# Tuning a nanobody against an Aquimarina lipocalin-like protein

The target is a lipocalin-like domain-containing protein from Aquimarina, possibly just one domain of it. Its site is mostly strands and loops, with hydrophobic side chains set among largely acidic polar ones.

Target sequence: MKKSFLVCFLLTTLMLVSCGSDDDGGINNSLIGTWKLTNAAEGDGTPIMLLDCEENTTFTFTENMFTRRSFEANQDRTDCLPVEESTATYRTNGNLIELLDADGNVIVPTESQLSFAVAADVMTIRDTDPGTGNVVLELVFARQ

Starting nanobody (VHH): EVQLVESGGGLVQAGGSLRLSCVASGISFRLSILAWYRQPPGNERDWVATIGYRSTIYADSVKGRFTVSRDNAKNTLYLQMNSLEPEDTATYYCWDYWNIIWGQGTLVTVSS

The two are predicted to dock like this:
Amino acid sequence: MKKSFLVCFLLTTLMLVSCGSDDDGGINNSLIGTWKLTNAAEGDGTPIMLLDCEENTTFTFTENMFTRRSFEANQDRTDCLPVEESTATYRTNGNLIELLDADGNVIVPTESQLSFAVAADVMTIRDTDPGTGNVVLELVFARQ
Amino acid sequence: EVQLVESGGGLVQAGGSLRLSCVASGISFRLSILAWYRQPPGNERDWVATIGYRSTIYADSVKGRFTVSRDNAKNTLYLQMNSLEPEDTATYYCWDYWNIIWGQGTLVTVSS
């Protein structure tokens, strides 16, 4: 909701309330950083048990770059080996993550939306069907 | 290195069925959000279906005829296509939402 209130007619107390338009102060660059996977769930909320080394998965966001790193156990299960490192440019659109190609165009059509929410040191990412609002997958991360 | 390799395409008569496969390597397959796209000749890629761990969503044009599934033990994504129509003619691609690499795809031709 826009907070487009006119404060300029308040002539009494000095408690100035911002009457600016869409202020996304709730997104204080809070996405930026490195996030480690802690939980996963199916769209119906059923927990997905993480396998060994999957909890070492990280998502890293800079101002404009997204990097995913994932791991699996070696044959002897004595170490976690990297499986994947991929990097893309991205932008946010409100609480949506949009991955971009080299020309700056959104790579995936908007039929499936990737959303994020950050509360303190917890980030949740969901893939959501925009037609129904149903969640396809939920991943929960802790700030590193 | 990420690789997504599609197979199972071919020539089929309208009303027929095909099953497509996509074998993935170099990704964390279990927790990937995976999709099928298709590119009709001379057109842009269109979304077909998405699968999370088990939850699925479909484009209206294929709902009820196509079924997406996955086998996490084999790192393989499937698309079962039934009641095929000439409009389903396209090169079919699999996709991992966190990667930006398309494979070569597999061509499906549906004759009337």
């Amino acid at each position: 909701m826009k907070k487009s209130f006119l404060v300029c007619f308040l002539l009494t107390t000095l408690m100035l309330v911002s009457c600016g338009s869409d202020d996304d102060g709730g997104i204080n660059n809070s996405l930026i950083g490195t996030w480690k996977l802690t939980n996963a769930a199916e769209g119906d909320g059923t927990p997905i048990m993480l396998l060994d080394c999957e909890e070492n998965t990280t998502f890293t966001f800079t101002e404009n770059m997204f990097t995913r790193r994932s791991f699996e156990a070696n044959q002897d299960r004595t170490d976690c080996l990297p499986v994947e490192e991929s990097t893309a440019t991205y932008r946010t659109n409100g609480n949506l993550i949009e991955l971009l190609d080299a020309d700056g165009n959104v790579i995936v059509p908007t039929e499936s939306q990737l959303s994020f929410a950050v509360a303190a040191d917890v980030m949740t990412i969901r893939d959501t069907d925009p037609g129904t609002g149903n969640v396809v997958l939920e991943l929960v991360f802790a700030r590193q | 290195e990420v690789q997504l390799v599609e197979s199972g395409g071919g020539l089929v008569q309208a009303g027929g069925s095909l099953r497509l496969s996509c074998v993935a390597s170099g990704i964390s397959f279990r927790l990937s959000i995976l999709a099928w796209y298709r590119q009709p000749p001379g057109n842009e890629r269109d979304w077909v279906a998405t699968i999370g761990y088990r939850s699925t969503i479909y484009a209206d044009s294929v709902k009820g005829r196509f079924t997406v599934s996955r086998d996490n033990a084999k790192n393989t994504l499937y698309l079962q296509m039934n009641s095929l129509e000439p409009e389903d003619t396209a090169t079919y691609y699999c996709w991992d939402y966190w990667n930006i690499i398309w494979g070569q795809g597999t061509l499906v031709t549906v004759s009337s």

Residues are numbered sequentially along each chain, not by an antibody scheme. All structures and binding effects here are computed, and none is measured. Each trial makes substitutions in the current lead, initially the starting nanobody, and is compared with it.

## Trial 1

I33W + I100L scores below the starting design. In CDR1, I33 rests against target D127 and L137, whereas tryptophan keeps D127 and trades L137 for S112 and L114. In CDR3, leucine retains target A88 but loses I107. Either lost hydrophobic contact could be responsible.

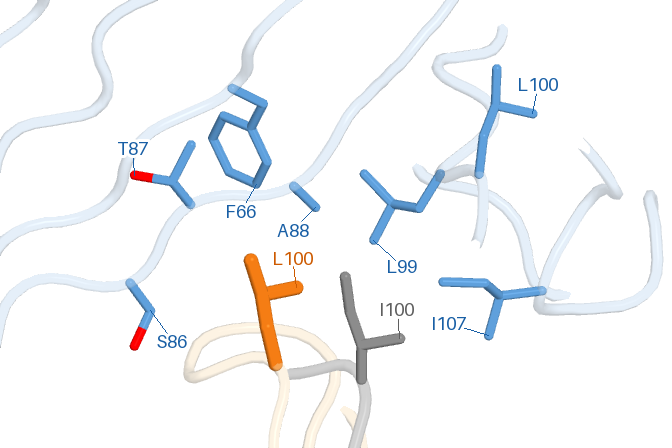
I100L near target A88 and I107, with the old side chain gray, the new one orange and target residues blue. Only one of the repeated predictions is pictured each time, with dashes for its possible hydrogen bonds; a bond that most other predictions lack is treated as absent in the text.

## Trial 2

S28P + S32Y is a predicted loss. These CDR1 substitutions add contacts: proline meets target S70, while tyrosine lies against target R68 and hydrogen-bonds to S70. However, the backbone hydrogen bond from position 28 to target E84 disappears, as expected for proline, which has no amide hydrogen. Binder N99 also loses its bond to E84, and these losses may outweigh the additions.

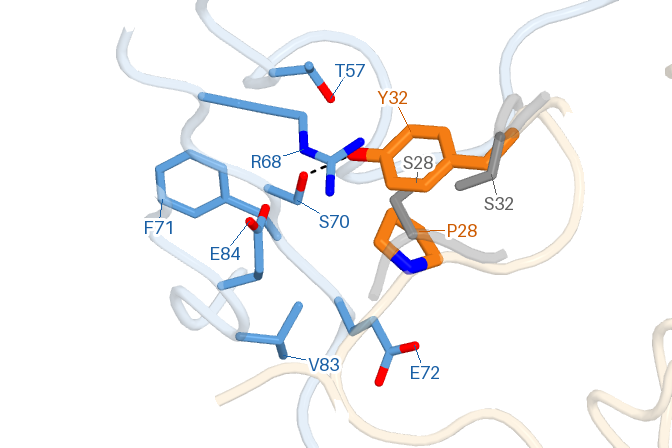
S28P + S32Y beside target R68, S70 and E84.

## Trial 3

S28A + T56A is superior by the score and becomes the current lead. Alanine 28 preserves the backbone bond to target E84, so that bond needs no serine hydroxyl. In CDR2, position 56 goes from no steady contact to brushing target V136. The contacts don't explain the gain or show which substitution supplies it.

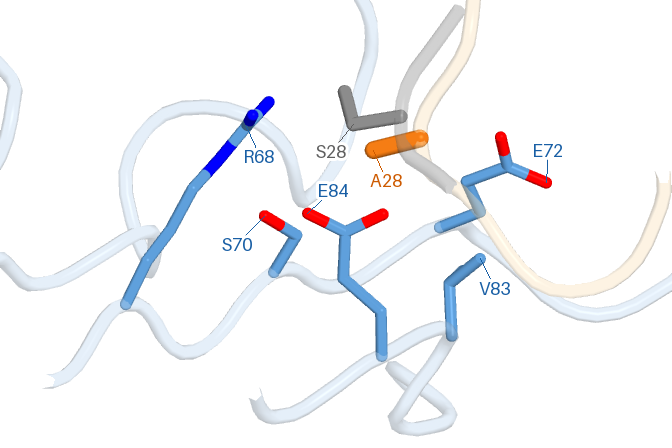
S28A next to target V83 and E84.

## Trial 4

S55R + W98E brings a large predicted loss, and the variant cannot be placed reliably on the target. In the current lead, S55 of CDR2 touches target V136. W98 of CDR3 nestles among target F59, F66, R68 and L114, with a backbone bond to S86. Putting a charge in that mostly hydrophobic pocket is a plausible cause, though the bulky arginine may contribute.

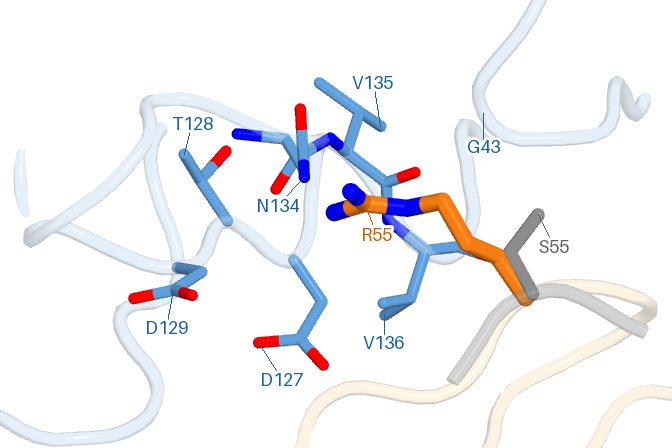
S55R near target D129 and V136, with the variant overlaid on the earlier design's pose.

## Trial 5

With I27V + L31D, the design scores below the current lead. CDR1 position 27 makes only glancing contact with either side chain. L31 grazes a largely hydrophobic patch including target L37, I48 and L50, while aspartate forms a salt bridge with target R68. Meanwhile, binder A28 and N99 lose their bonds to target E84, which the new bridge may not repay.

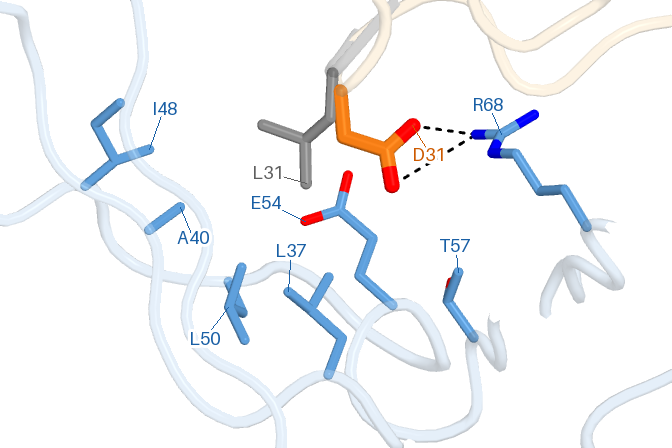
L31D among target L37, L50, E54 and R68.

## Trial 6

G26D + R30E is inferior by the score. Position 26 stays at the margin, near target V83. R30 in CDR1 does much more: it hydrogen-bonds to the backbone of target M49, lies against L51 and forms a salt bridge with E54. Glutamate gives up all of this and puts a negative charge near E54, a likely penalty. Binder A28 and N99 also let go of target E84.

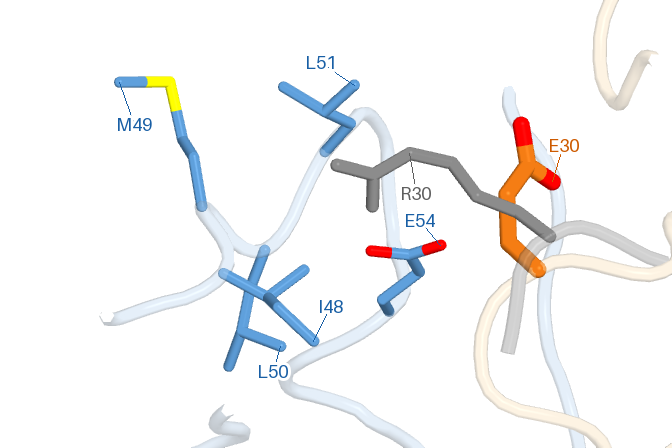
R30E beside target M49, L51 and E54.

## Trial 7

R54K scores about level with the current lead, which stays. Lysine at this CDR2 position still touches target E42 but lacks arginine's salt bridge to it, suggesting that the bridge adds little.

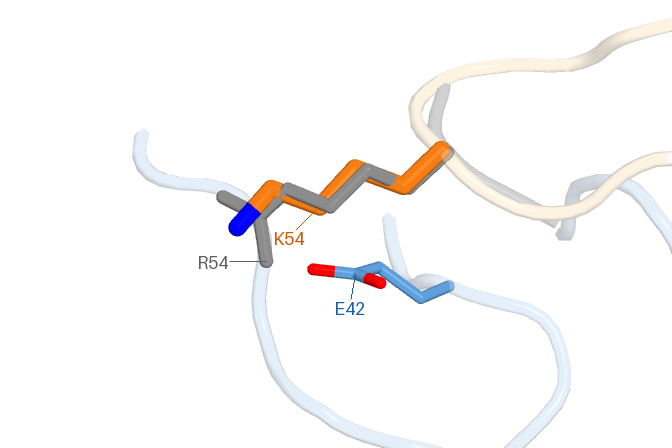
R54K next to target E42.

## Trial 8

R30Y + L31Y scores far below the current lead, with no dependable binding pose. Tyrosine cannot reproduce R30's salt bridge to target E54, and a second ring may crowd the patch that L31 only skims. Without a reliable structure, both explanations are tentative.

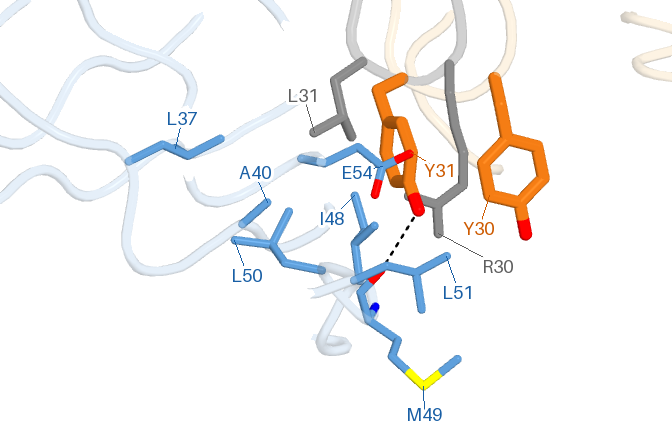
R30Y + L31Y with target M49, L50, L51 and E54.

## Trial 9

For A28M + Y53K, the predicted loss is large. Methionine keeps the backbone bond to target E84 and adds contact with target T57 and S70. In CDR2, lysine touches target E42 and I48, as tyrosine does. The contacts offer little explanation, although methionine may be too bulky, or lysine a poor stand-in for a flat ring.

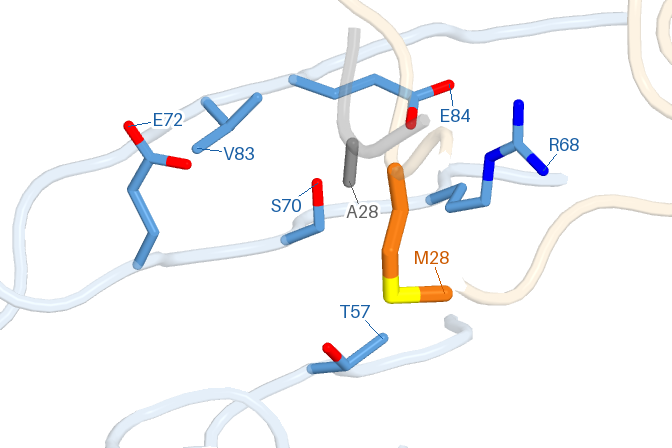
A28M near target T57, S70 and E84.

## Trial 10

R30F alone is far inferior by the score. Phenylalanine still touches target E54 but loses the salt bridge, the bond to M49's backbone and the contact with L51. This single substitution isolates arginine's importance, probably as a long, charged hydrogen-bond donor.

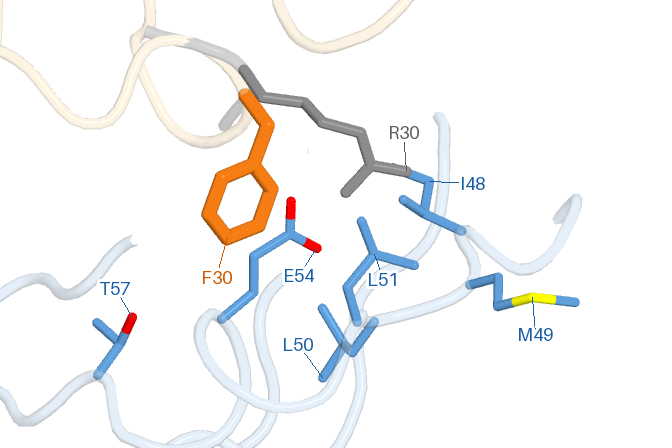
R30F beside target M49, L51 and E54.

## Trial 11

R30K + N99L produces a large predicted loss. Lysine preserves the interactions with target M49 and E54 but no longer leans on L51. In CDR3, N99 hydrogen-bonds to target E84 and S86, whereas leucine merely touches E84. Binder A28 loses its E84 bond too. The damage could come from either substitution, so lysine is not established as a replacement.

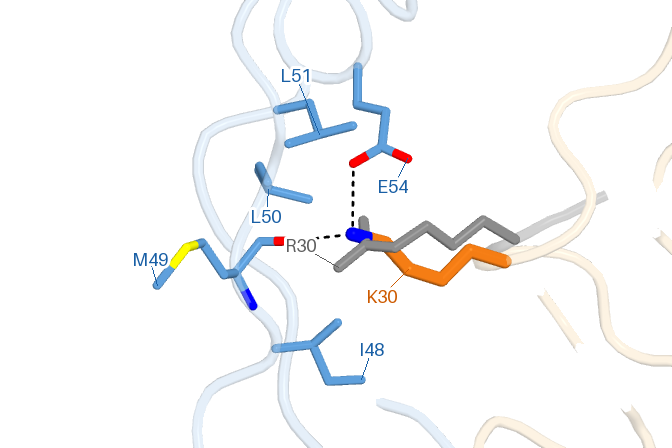
R30K facing target M49, L51 and E54.

## Trial 12

I33V scores above the current lead and replaces it. Valine keeps target D127 and L137 and adds V136. Elsewhere, binder D96 gains a salt bridge with target R68 and binder W95 meets target P109, while binder S55 and I57 lose target V136. The smaller side chain may let the surfaces settle together better, consistent with tryptophan's showing in trial 1.

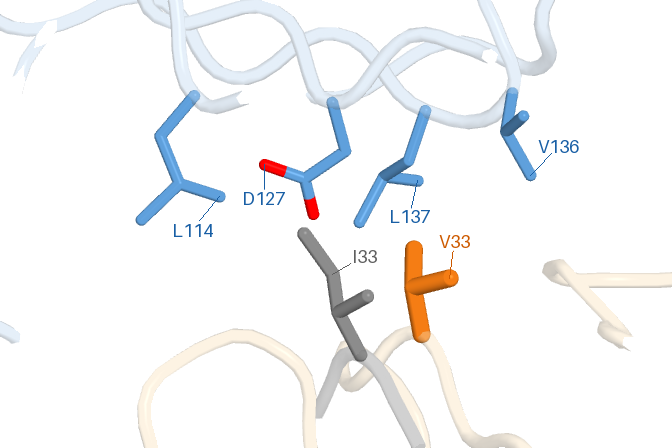
I33V against target D127, V136 and L137.

## Trial 13

A28S + Y97L is inferior by the score. Serine keeps the backbone bond to target E84. In CDR3, Y97 spans target S112, L114 and D127, but leucine misses S112. Neighboring binder W98 also loses target I97 and a hydrogen bond to D127. The ring may help seat this loop, although undoing S28A could also matter.

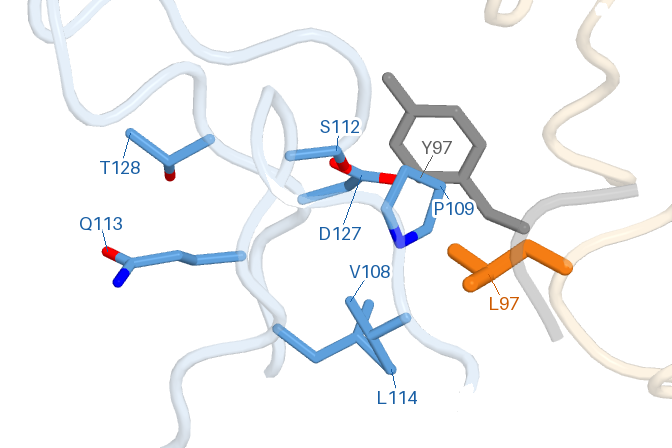
Y97L near target S112, L114 and D127.

## Trial 14

I51M + I57Y is a predicted gain and becomes the current lead. Both sit in CDR2, where position 51 has no lasting target contact before or after. I57 touches target D129, and the larger tyrosine also reaches V136. That coverage is the likelier cause, but an indirect effect of methionine remains possible. The gain comes despite binder D96 losing its bridge to target R68.

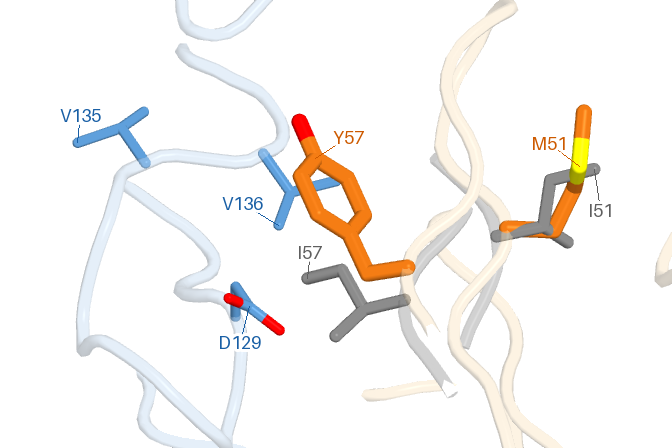
I51M + I57Y with target D129, V135 and V136.

## Trial 15

L31I + T50Y scores far below the current lead. L31 now rests on target E54, which isoleucine only grazes. In CDR2, tyrosine keeps threonine's contact with target V136 and adds a hydrogen bond to D127. However, framework Y37 loses its bond to target S112, and framework W47 leaves target P130. The extra bulk may be displacing this face of the nanobody.

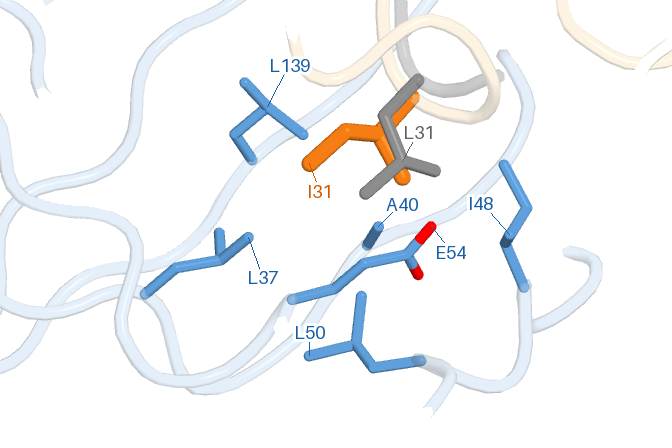
L31I near target L37, L50 and E54.

## Trial 16

L31N + W98Y is a predicted loss. Asparagine replaces leucine's packing on target E54 with a hydrogen bond. Tyrosine keeps target F59, F66, L114 and the bond to D127, and gains R68, but loses I97 and I125. The smaller ring may fill the pocket less well, or position 31 may suffer from becoming polar. Binder D96 regains its bridge to target R68 without rescuing the design.

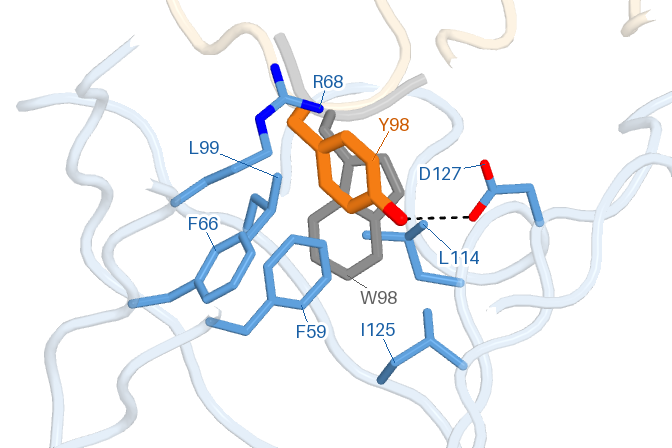
W98Y among target F59, F66, L114, I125 and D127.

## The final design

The best design comes from trial 14 and carries S28A + I33V + I51M + T56A + I57Y. It scores far above the start, and its interface is predicted with confidence.

Final sequence: EVQLVESGGGLVQAGGSLRLSCVASGIAFRLSVLAWYRQPPGNERDWVATMGYRSAYYADSVKGRFTVSRDNAKNTLYLQMNSLEPEDTATYYCWDYWNIIWGQGTLVTVSS

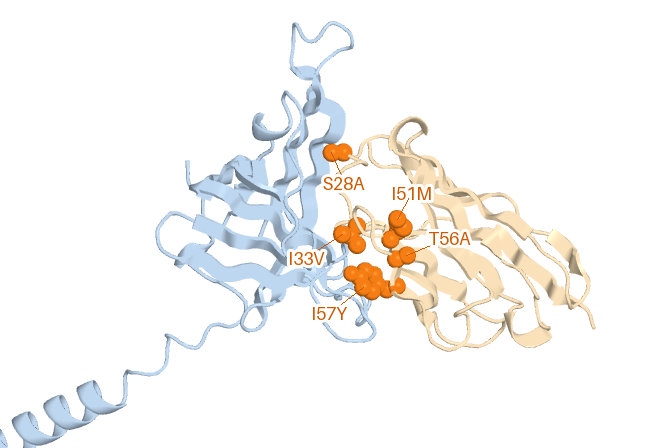
The final complex, with the target pale blue, the binder pale orange and side chains that differ from the start as orange spheres.

## What this target wants

In CDR1, the predictions favor arginine at 30, reaching target M49, L51 and E54, and compact valine at 33, against target D127, V136 and L137. These are the best-supported choices, since single substitutions test them. Alanine at 28, with its backbone free to bond to target E84, and leucine at 31 are favored on evidence from paired changes.

CDR3 appears to need large aromatics: W98 in the pocket of target F59, F66, I97, L114 and I125, and Y97 across target S112, L114 and D127. Binder W95 and I100 cover target I107, while framework Y37 and W47 meet target P109 and P130. In CDR2, the favored design has Y53 on target E42 and I48 and Y57 on target D129 and V136, and position 54 accepts arginine or lysine.

The predictions argue against acidic or aromatic residues at binder position 30 and, less directly, against proline at 28, charge at 98, and bulk at 33 or 50. An added salt bridge or hydrogen bond is no guarantee of a predicted gain, particularly when existing contacts are lost along with it.